Tuning a nanobody against an HxlR family regulator

The target is a DNA-binding transcriptional regulator of the HxlR family from Verrucomicrobiota, possibly just one domain of it: MKRAVGEKEGAKGASGRRSPCPVACSLDLMGDRWTLLVVRDLMMGAERFKEITASPEGIPTNILSDRLGRLLESGVVVQVAAADGSRHPAYRLTEKGRELIPVLGAMRDWGLKWEEGTRVMAGREG

The starting binder is a nanobody (VHH): QVQLQESGGGLVQPGGSLRLSCAASGTTLGESFFGWYRQAPGKERELVASINGPDHIDYAESVEGRFTISRDNVKNTLYLQMNSLKPEDTAMYYCRDFFNDSWGQGTQVTVSS

This is the structural model for those sequences.
Amino acid sequence: MKRAVGEKEGAKGASGRRSPCPVACSLDLMGDRWTLLVVRDLMMGAERFKEITASPEGIPTNILSDRLGRLLESGVVVQVAAADGSRHPAYRLTEKGRELIPVLGAMRDWGLKWEEGTRVMAGREG
Amino acid sequence: QVQLQESGGGLVQPGGSLRLSCAASGTTLGESFFGWYRQAPGKERELVASINGPDHIDYAESVEGRFTISRDNVKNTLYLQMNSLKPEDTAMYYCRDFFNDSWGQGTQVTVSS
Repeated sequence: MKRAVGEKEGAKGASGRRSPCPVACSLDLMGDRWTLLVVRDLMMGAERFKEITASPEGIPTNILSDRLGRLLESGVVVQVAAADGSRHPAYRLTEKGRELIPVLGAMRDWGLKWEEGTRVMAGREG
Repeated sequence: QVQLQESGGGLVQPGGSLRLSCAASGTTLGESFFGWYRQAPGKERELVASINGPDHIDYAESVEGRFTISRDNVKNTLYLQMNSLKPEDTAMYYCRDFFNDSWGQGTQVTVSS
């Protein structure tokens, strides 16, 4: 009668991920309440750790450190540190990271339409 | 709907200058992330300069010091000033609004004697 709903093919084990769905794979990187806000802040001109912690959502420093590490490892963000070690690191979106900007735009449009009380804030997206 | 119209391309000798313009409608330059891309024959499209809300500007290493991105929020127009042009800068140049994932039709820049 029915076949195990288990496996079709793609025995998902092919990648070590929970599934090959690109939405699911993207969420494995950015599916928390903080990661896309870090991308938003970099998009809007923040470049230093302290600037990102100043955003109104109040990201805790340990979480920000962890999320920047994941973004660096995945190639979404690059660290542009001065050659002399006394300079502080700056962070920038890579080409891969800039391709998340349209995703943020879609989320903004959806939020403006469906989430009451939201608005576009000058210089920063809430 | 967003519309982006580039202009200002042309034929120029090495060492010359051009200023590209991108007139935008349906979007606001001061509130979005914009950039200039180029695509040379046989190559992939590449970002050469970008600008965002509080004037955070980035340049590709190959154009830094020679190109300047800017905008006029009153005219809602993005600019790319290109100085000290080299044959390697020959390409179709496009402007892009990242938030709306929109592109212009492009303007050709050709640097040759």

The target site centres on helical residues, including Met43, Met44 and a stretch from Arg98 to Arg108. Around them lie Arg92 on a strand and the loop residues Gly45, Glu47, Gly123 and Arg124. Residues are numbered sequentially along each chain, not by an antibody scheme, and mutations always refer to the binder. All structures and binding effects here come from computation, and none has been measured.

Candidate 1. What happens to the starting design with F99L and D101S, both in CDR3?

Prediction: It ranks about the same, so the starting design stays. The binder's Leu99 covers the same target residues as Phe99 (Met43, Ile101, Leu104 and Gly105) and also reaches Arg108. Ser101 only grazes the target's Pro102, which Asp101 rests against. A small gain and a small loss may cancel, or neither may matter much.

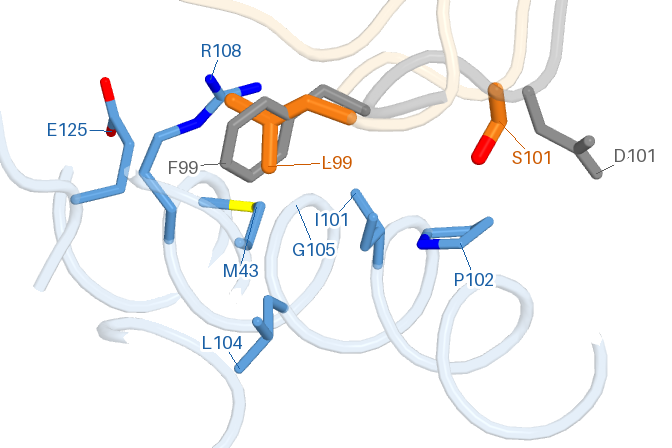
F99L and D101S near the target's Met43, Ile101, Pro102, Leu104 and Arg108, with old side chains gray, new ones orange and target residues blue. Dashes in these pictures mark polar contacts in a single prediction; only those that persist from model to model count as bonds in the text.

Candidate 2. How does the starting design fare with D58Y in CDR2 and F98R in CDR3?

Prediction: It is predicted to bind much more weakly, and no reliable binding arrangement emerges. The binder's Asp58 forms a salt bridge with the target's Arg92, which tyrosine cannot reproduce. The binder's Phe98 lies against the target's Arg98 and Ile101, where another positive charge seems a poor fit. Either mutation could be responsible.

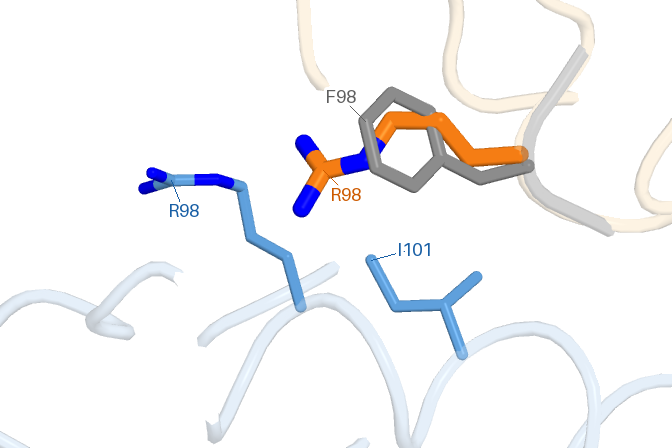
F98R overlaid on the earlier design's pose, beside the target's Arg98 and Ile101.

Candidate 3. What if the same positions take D58G and F98Y?

Prediction: The candidate ranks lower than the starting design, and its placement is uncertain. Tyrosine keeps the binder's ring at position 98 but adds a polar hydroxyl, while glycine removes the acid that pairs with the target's Arg92. Their effects cannot be separated.

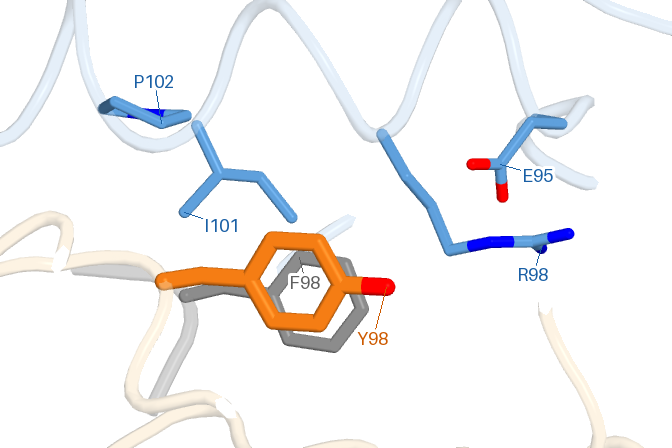
F98Y with the target's Glu95, Arg98, Ile101 and Pro102.

Candidate 4. What do N52R and P54V do in CDR2?

Prediction: Binding is expected to change little, and neither is kept. The binder's Asn52 hydrogen-bonds to the backbone of the target's Met43. The longer Arg52 keeps that bond, lies along Met43 and also bonds to the Leu42 backbone. Val54, however, gives up Pro54's contact with the target's Met44, which may offset the gain.

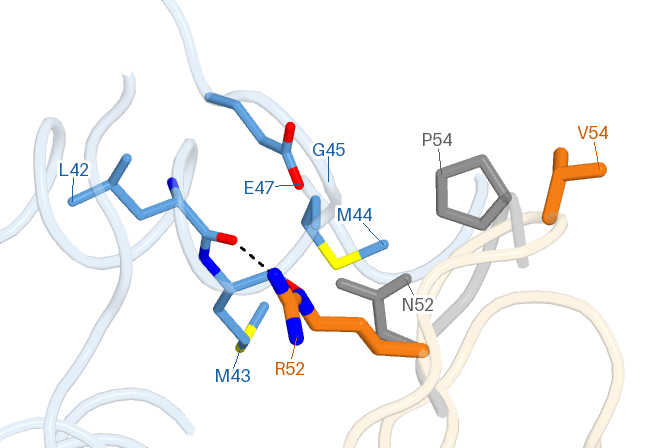
N52R and P54V beside the target's Leu42, Met43, Met44 and Gly45.

Candidate 5. What about P54V together with F98V?

Prediction: This pair is expected to hurt, and the modelled complex becomes unreliable. Valine is hydrophobic but much shorter than the binder's Phe98, so it probably covers the target's Arg98 and Ile101 poorly. P54V is tolerated in candidate 4, which casts suspicion on F98V without isolating it.

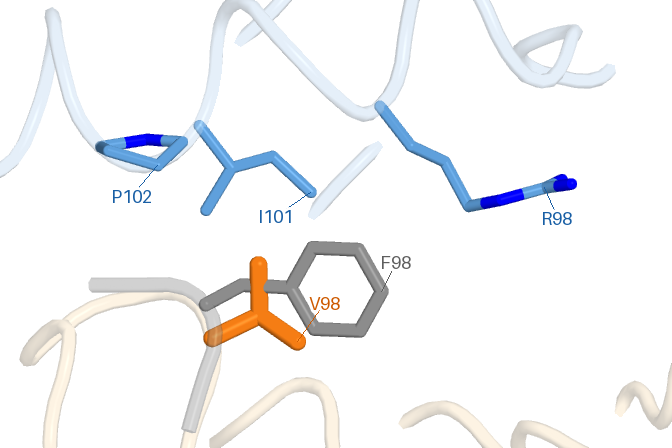
F98V near the target's Arg98, Ile101 and Pro102.

Candidate 6. How does F33L in CDR1 combine with F98I?

Prediction: Together they are predicted to diminish binding sharply, leaving no dependable pose. In the starting design both phenylalanines press on the target's Arg98 and Ile101, and Phe33 also meets Met43. The replacements are still nonpolar, so the result suggests that this patch needs the size or flat shape of a ring at one or both positions.

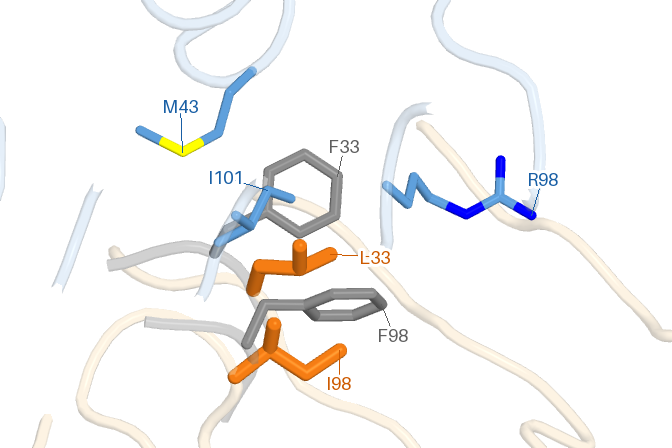
F33L and F98I with the target's Met43, Arg98 and Ile101.

Candidate 7. What is the effect of D101W alone?

Prediction: It is predicted to bind more weakly than the starting design, with no clear position on the target. The binder's Asp101 sits against the target's Pro102. Aromatic rings often stack well on proline, but tryptophan may be too bulky for this spot.

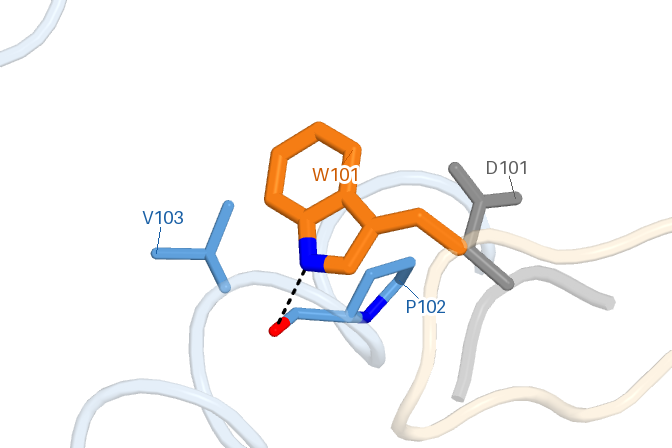
D101W beside the target's Pro102 and Val103.

Candidate 8. And F33D alone?

Prediction: This candidate ranks far lower, and its docking cannot be trusted. As the only mutation, it shows how much rests on the binder's Phe33. Aspartate could in principle pair with the target's Arg98, but it probably leaves Met43 and Ile101 poorly covered and puts a charge against their nonpolar surface.

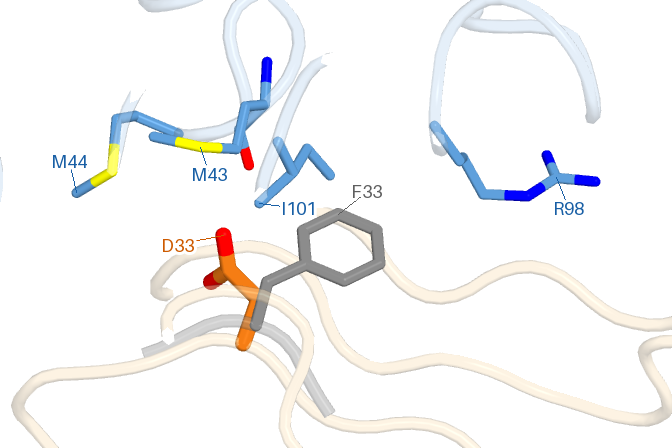
F33D superimposed on the earlier design's pose, among the target's Met43, Met44, Arg98 and Ile101.

Candidate 9. What follows from F33I with F99D?

Prediction: The pair is expected to hurt badly, and no convincing complex forms. Isoleucine removes the binder's ring at position 33. Aspartate replaces Phe99 on the target's Met43, Ile101, Leu104 and Gly105, a nonpolar surface where shedding water from a charge would be costly. Both may contribute.

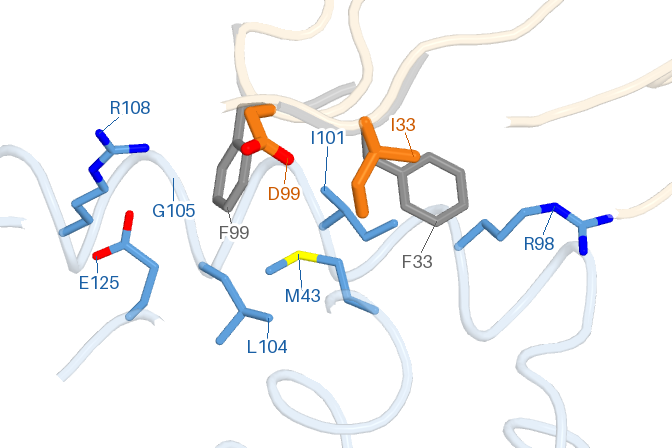
F99D and F33I laid over the earlier design's pose, with the target's Met43, Arg98, Ile101, Leu104 and Gly105.

Candidate 10. How does the starting design respond to P54K?

Prediction: It is predicted to bind more tightly and becomes the best design so far. The binder's Pro54 touches the target's Met44, whereas Lys54 lies against Gly45. Meanwhile the binder's Asn52 loses its hydrogen bond to the Met43 backbone. These contacts alone do not explain the gain, though removing a rigid proline may let CDR2 settle more comfortably.

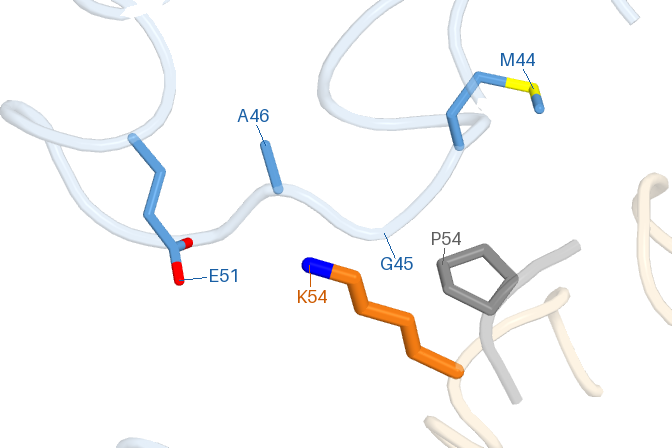
P54K near the target's Met44, Gly45, Ala46 and Glu51.

Candidate 11. With Lys54 in place, what do H56R and F99L do?

Prediction: They are predicted to boost binding, and both join the best design so far. The binder's His56 touches the target's Gly45, Glu47 and Arg92. Arg56 leaves Arg92 but gains a salt bridge with Glu47 and a hydrogen bond to the Gly45 backbone. Leu99 keeps the contacts of Phe99, while the binder's Asp58 loses a salt bridge that the parent design makes with the target's Arg98. The new polar bonds make Arg56 the likelier source of the gain, although it is not tested alone.

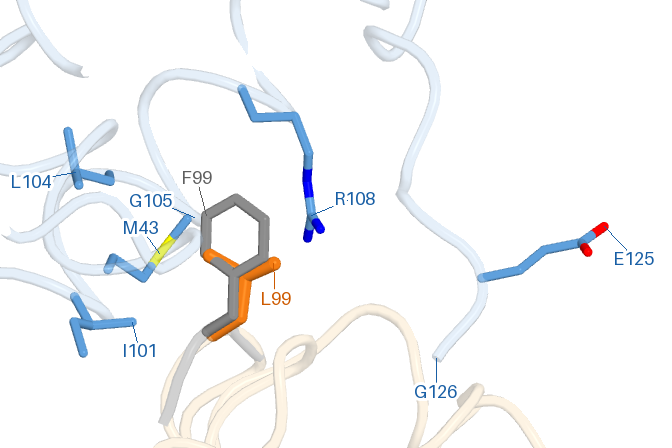
F99L among the target's Met43, Ile101, Leu104, Gly105 and Arg108.

Candidate 12. What happens when that design takes R56K and F98A?

Prediction: It ranks lower, so Arg56 and Phe98 stay. The binder's Lys56 preserves the salt bridge with the target's Glu47 but not the hydrogen bond to Gly45. Ala98 still touches the target's Ile101 but no longer reaches its Arg98. Each mutation gives up something, and either loss could account for the drop.

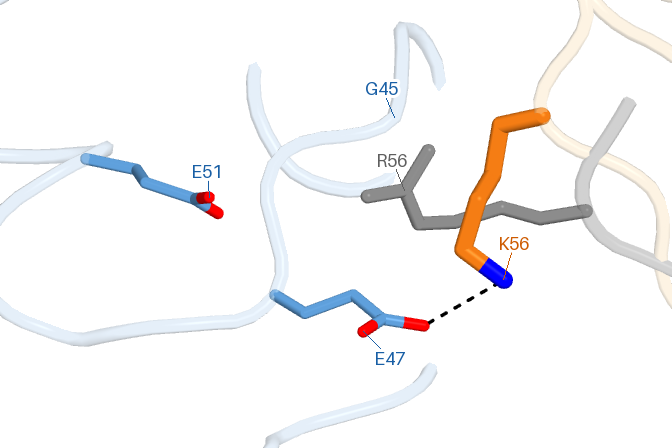
R56K with the target's Gly45, Glu47 and Glu51.

Candidate 13. How do S32T and F33Y in CDR1 compare with the best design so far?

Prediction: They rank about level with it and are not carried forward. The binder's Tyr33 meets the target's Met43, Arg98 and Ile101 just as Phe33 does, suggesting that the ring is what counts. Thr32 brushes Met43 and Ile101, where Ser32 has no lasting contact. Elsewhere, the binder's Arg56 touches the target's Arg92, and the target's Arg98 regains its salt bridge with Asp58 but loses contact with the framework's Leu47.

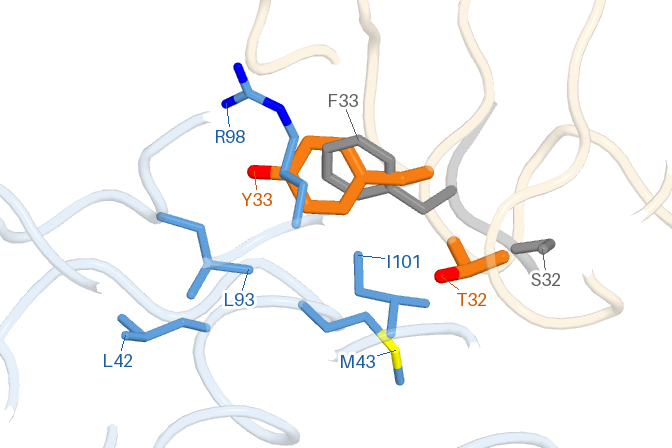
F33Y and S32T beside the target's Met43, Arg98 and Ile101.

Candidate 14. What does D101N do?

Prediction: Binding is expected to stay much the same, and Asp101 remains. The binder's Asn101 is similar in size and rests on the target's Pro102 in the same way, so the negative charge appears dispensable.

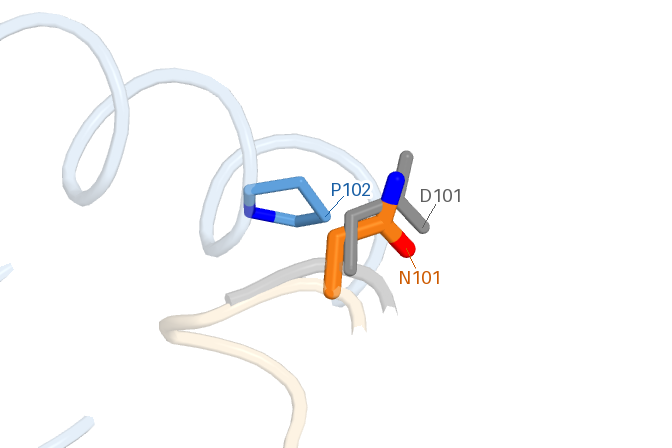
D101N next to the target's Pro102.

Candidate 15. How about K54R?

Prediction: The ranking hardly moves, and Lys54 is retained. In the best design so far, the binder's Lys54 touches the target's Gly45 and Arg124, bringing two positive charges close together. Arg54 keeps only the Gly45 contact. Losing both a contact and a possible repulsion may leave things even.

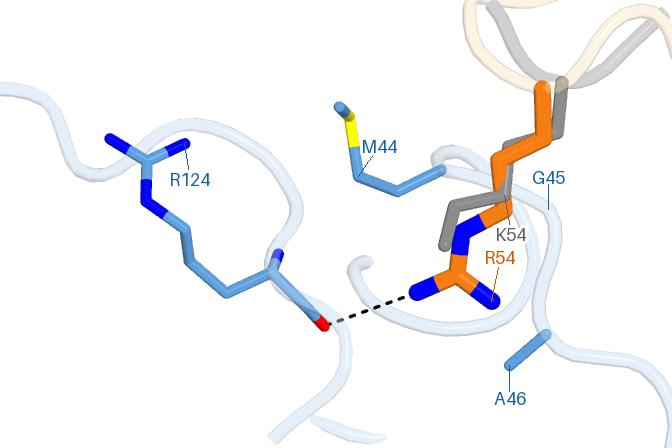
K54R with the target's Met44, Gly45, Ala46 and Arg124.

Candidate 16. What comes of F33L with R96G in CDR3?

Prediction: The candidate is predicted to bind far more weakly and has no trustworthy pose. Leucine takes the binder's ring away from the target's Met43, Arg98 and Ile101. Glycine removes the salt bridge between the binder's Arg96 and the target's Glu99. With both gone at once, the value of that bridge stays uncertain.

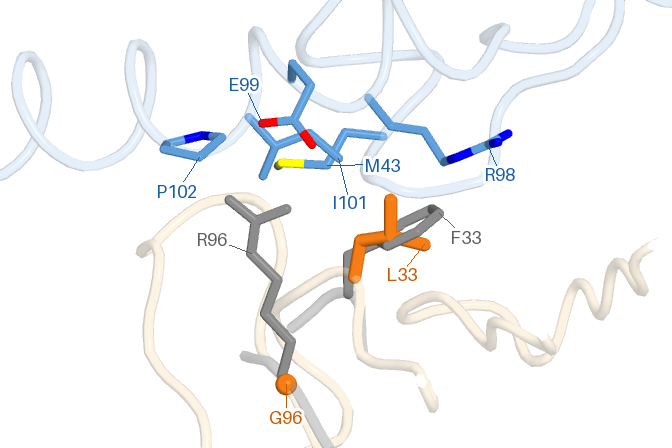
F33L and R96G overlaid on the earlier design's pose, near the target's Met43, Arg98, Glu99 and Ile101.

Candidate 17. What is the result of G53L in CDR2 with D101N?

Prediction: The pair ranks about the same as the best design so far and is set aside. The binder's Gly53 has no consistent contact, while Leu53 reaches the target's Met44, and Asn101 again stays on Pro102. Since D101N is neutral alone, the added nonpolar contact seems to bring little.

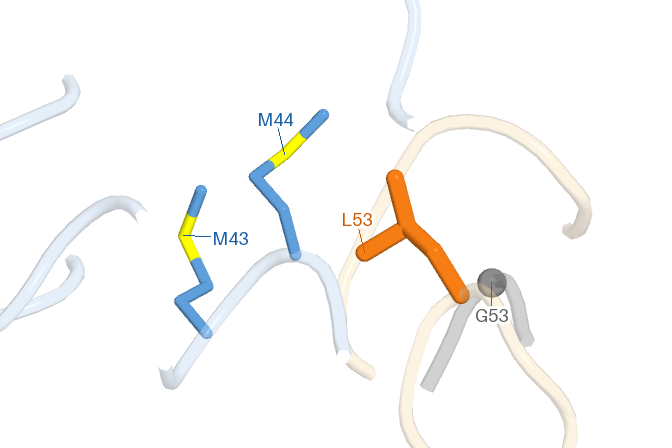
G53L beside the target's Met43 and Met44.

Candidate 18. What do the neighbouring CDR2 mutations I57A and D58E do?

Prediction: They are expected to help, and the candidate becomes the best design so far. The binder's Ile57 only skims the target's Arg92, and Ala57 has no regular contact. Glu58 keeps the salt bridge that Asp58 makes with Arg92, and over in CDR1 the binder's Glu31 now touches the target's Gly123. The longer acid may reach its partner more easily, or the smaller neighbour may let the loop adjust, but neither mutation is isolated.

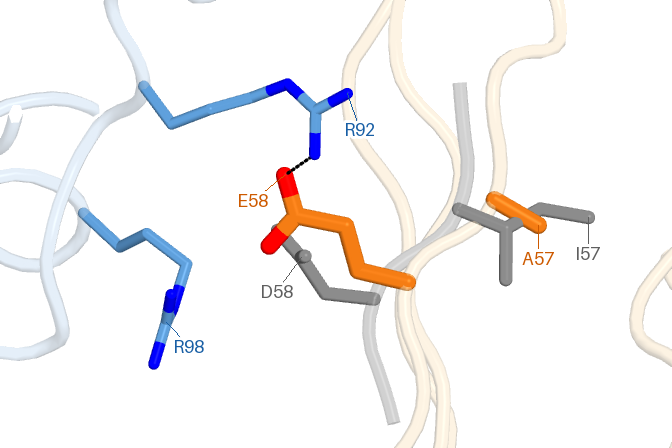
D58E and I57A with the target's Arg92 and Arg98.

Candidate 19. How does this design take E31L and D101F?

Prediction: It ranks much lower, and both mutations are dropped. The binder's Leu31 touches the target's Ala122 instead of Gly123, and Phe101 stays on Pro102. Such modest contact changes do not explain so large a fall. A bulky ring at binder position 101 may be unwelcome, as with D101W, but losing Glu31 could also matter.

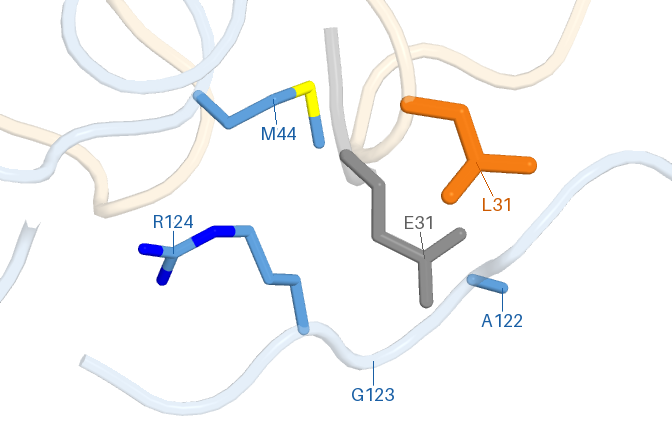
E31L near the target's Met44, Ala122, Gly123 and Arg124.

The best design overall is candidate 18, which carries P54K, H56R, I57A, D58E and F99L. It ranks far higher than the starting design, and its interface is modelled with confidence: QVQLQESGGGLVQPGGSLRLSCAASGTTLGESFFGWYRQAPGKERELVASINGKDRAEYAESVEGRFTISRDNVKNTLYLQMNSLKPEDTAMYYCRDFLNDSWGQGTQVTVSS

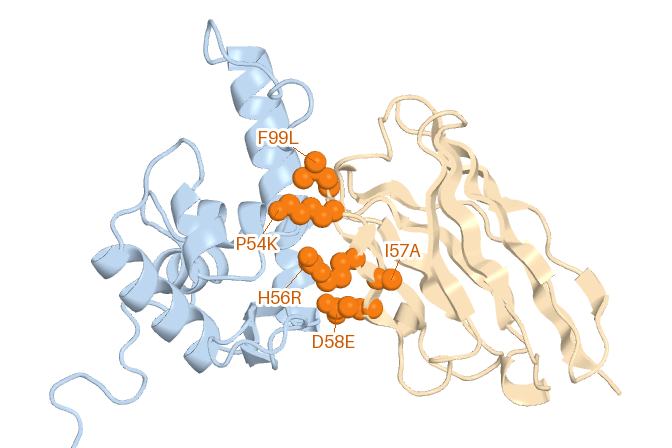
The whole final complex, with the target pale blue, the binder pale orange and the side chains that differ from the start as orange spheres.

The predictions favor a nonpolar core over the target's Met43, Ile101, Leu104 and the stalk of Arg98. The binder covers it with an aromatic ring at position 33 (phenylalanine or tyrosine), phenylalanine at 98, and leucine or phenylalanine at 99. The evidence is most direct for position 33. Every candidate that replaces Phe98 ranks lower, though each carries a second mutation.

Around that core, the predictions favor complementary charges: binder Arg56 for target Glu47, binder Glu58 for target Arg92, and binder Arg96 for target Glu99. Lysine or arginine suits binder position 54. In the final model, the binder's Gly53, Lys54 and Arg56 hydrogen-bond to the target backbone at Met43, Met44 and Gly45 respectively, and its Asn100 bonds to Arg108.

Binder position 101 is best kept small and polar, with aspartate, asparagine and serine all appearing acceptable. The predictions argue against large rings there, against charged residues in the core, against smaller side chains at 33 and 98, and, less firmly, against giving up the salt bridges to the target's Arg92 and Glu99.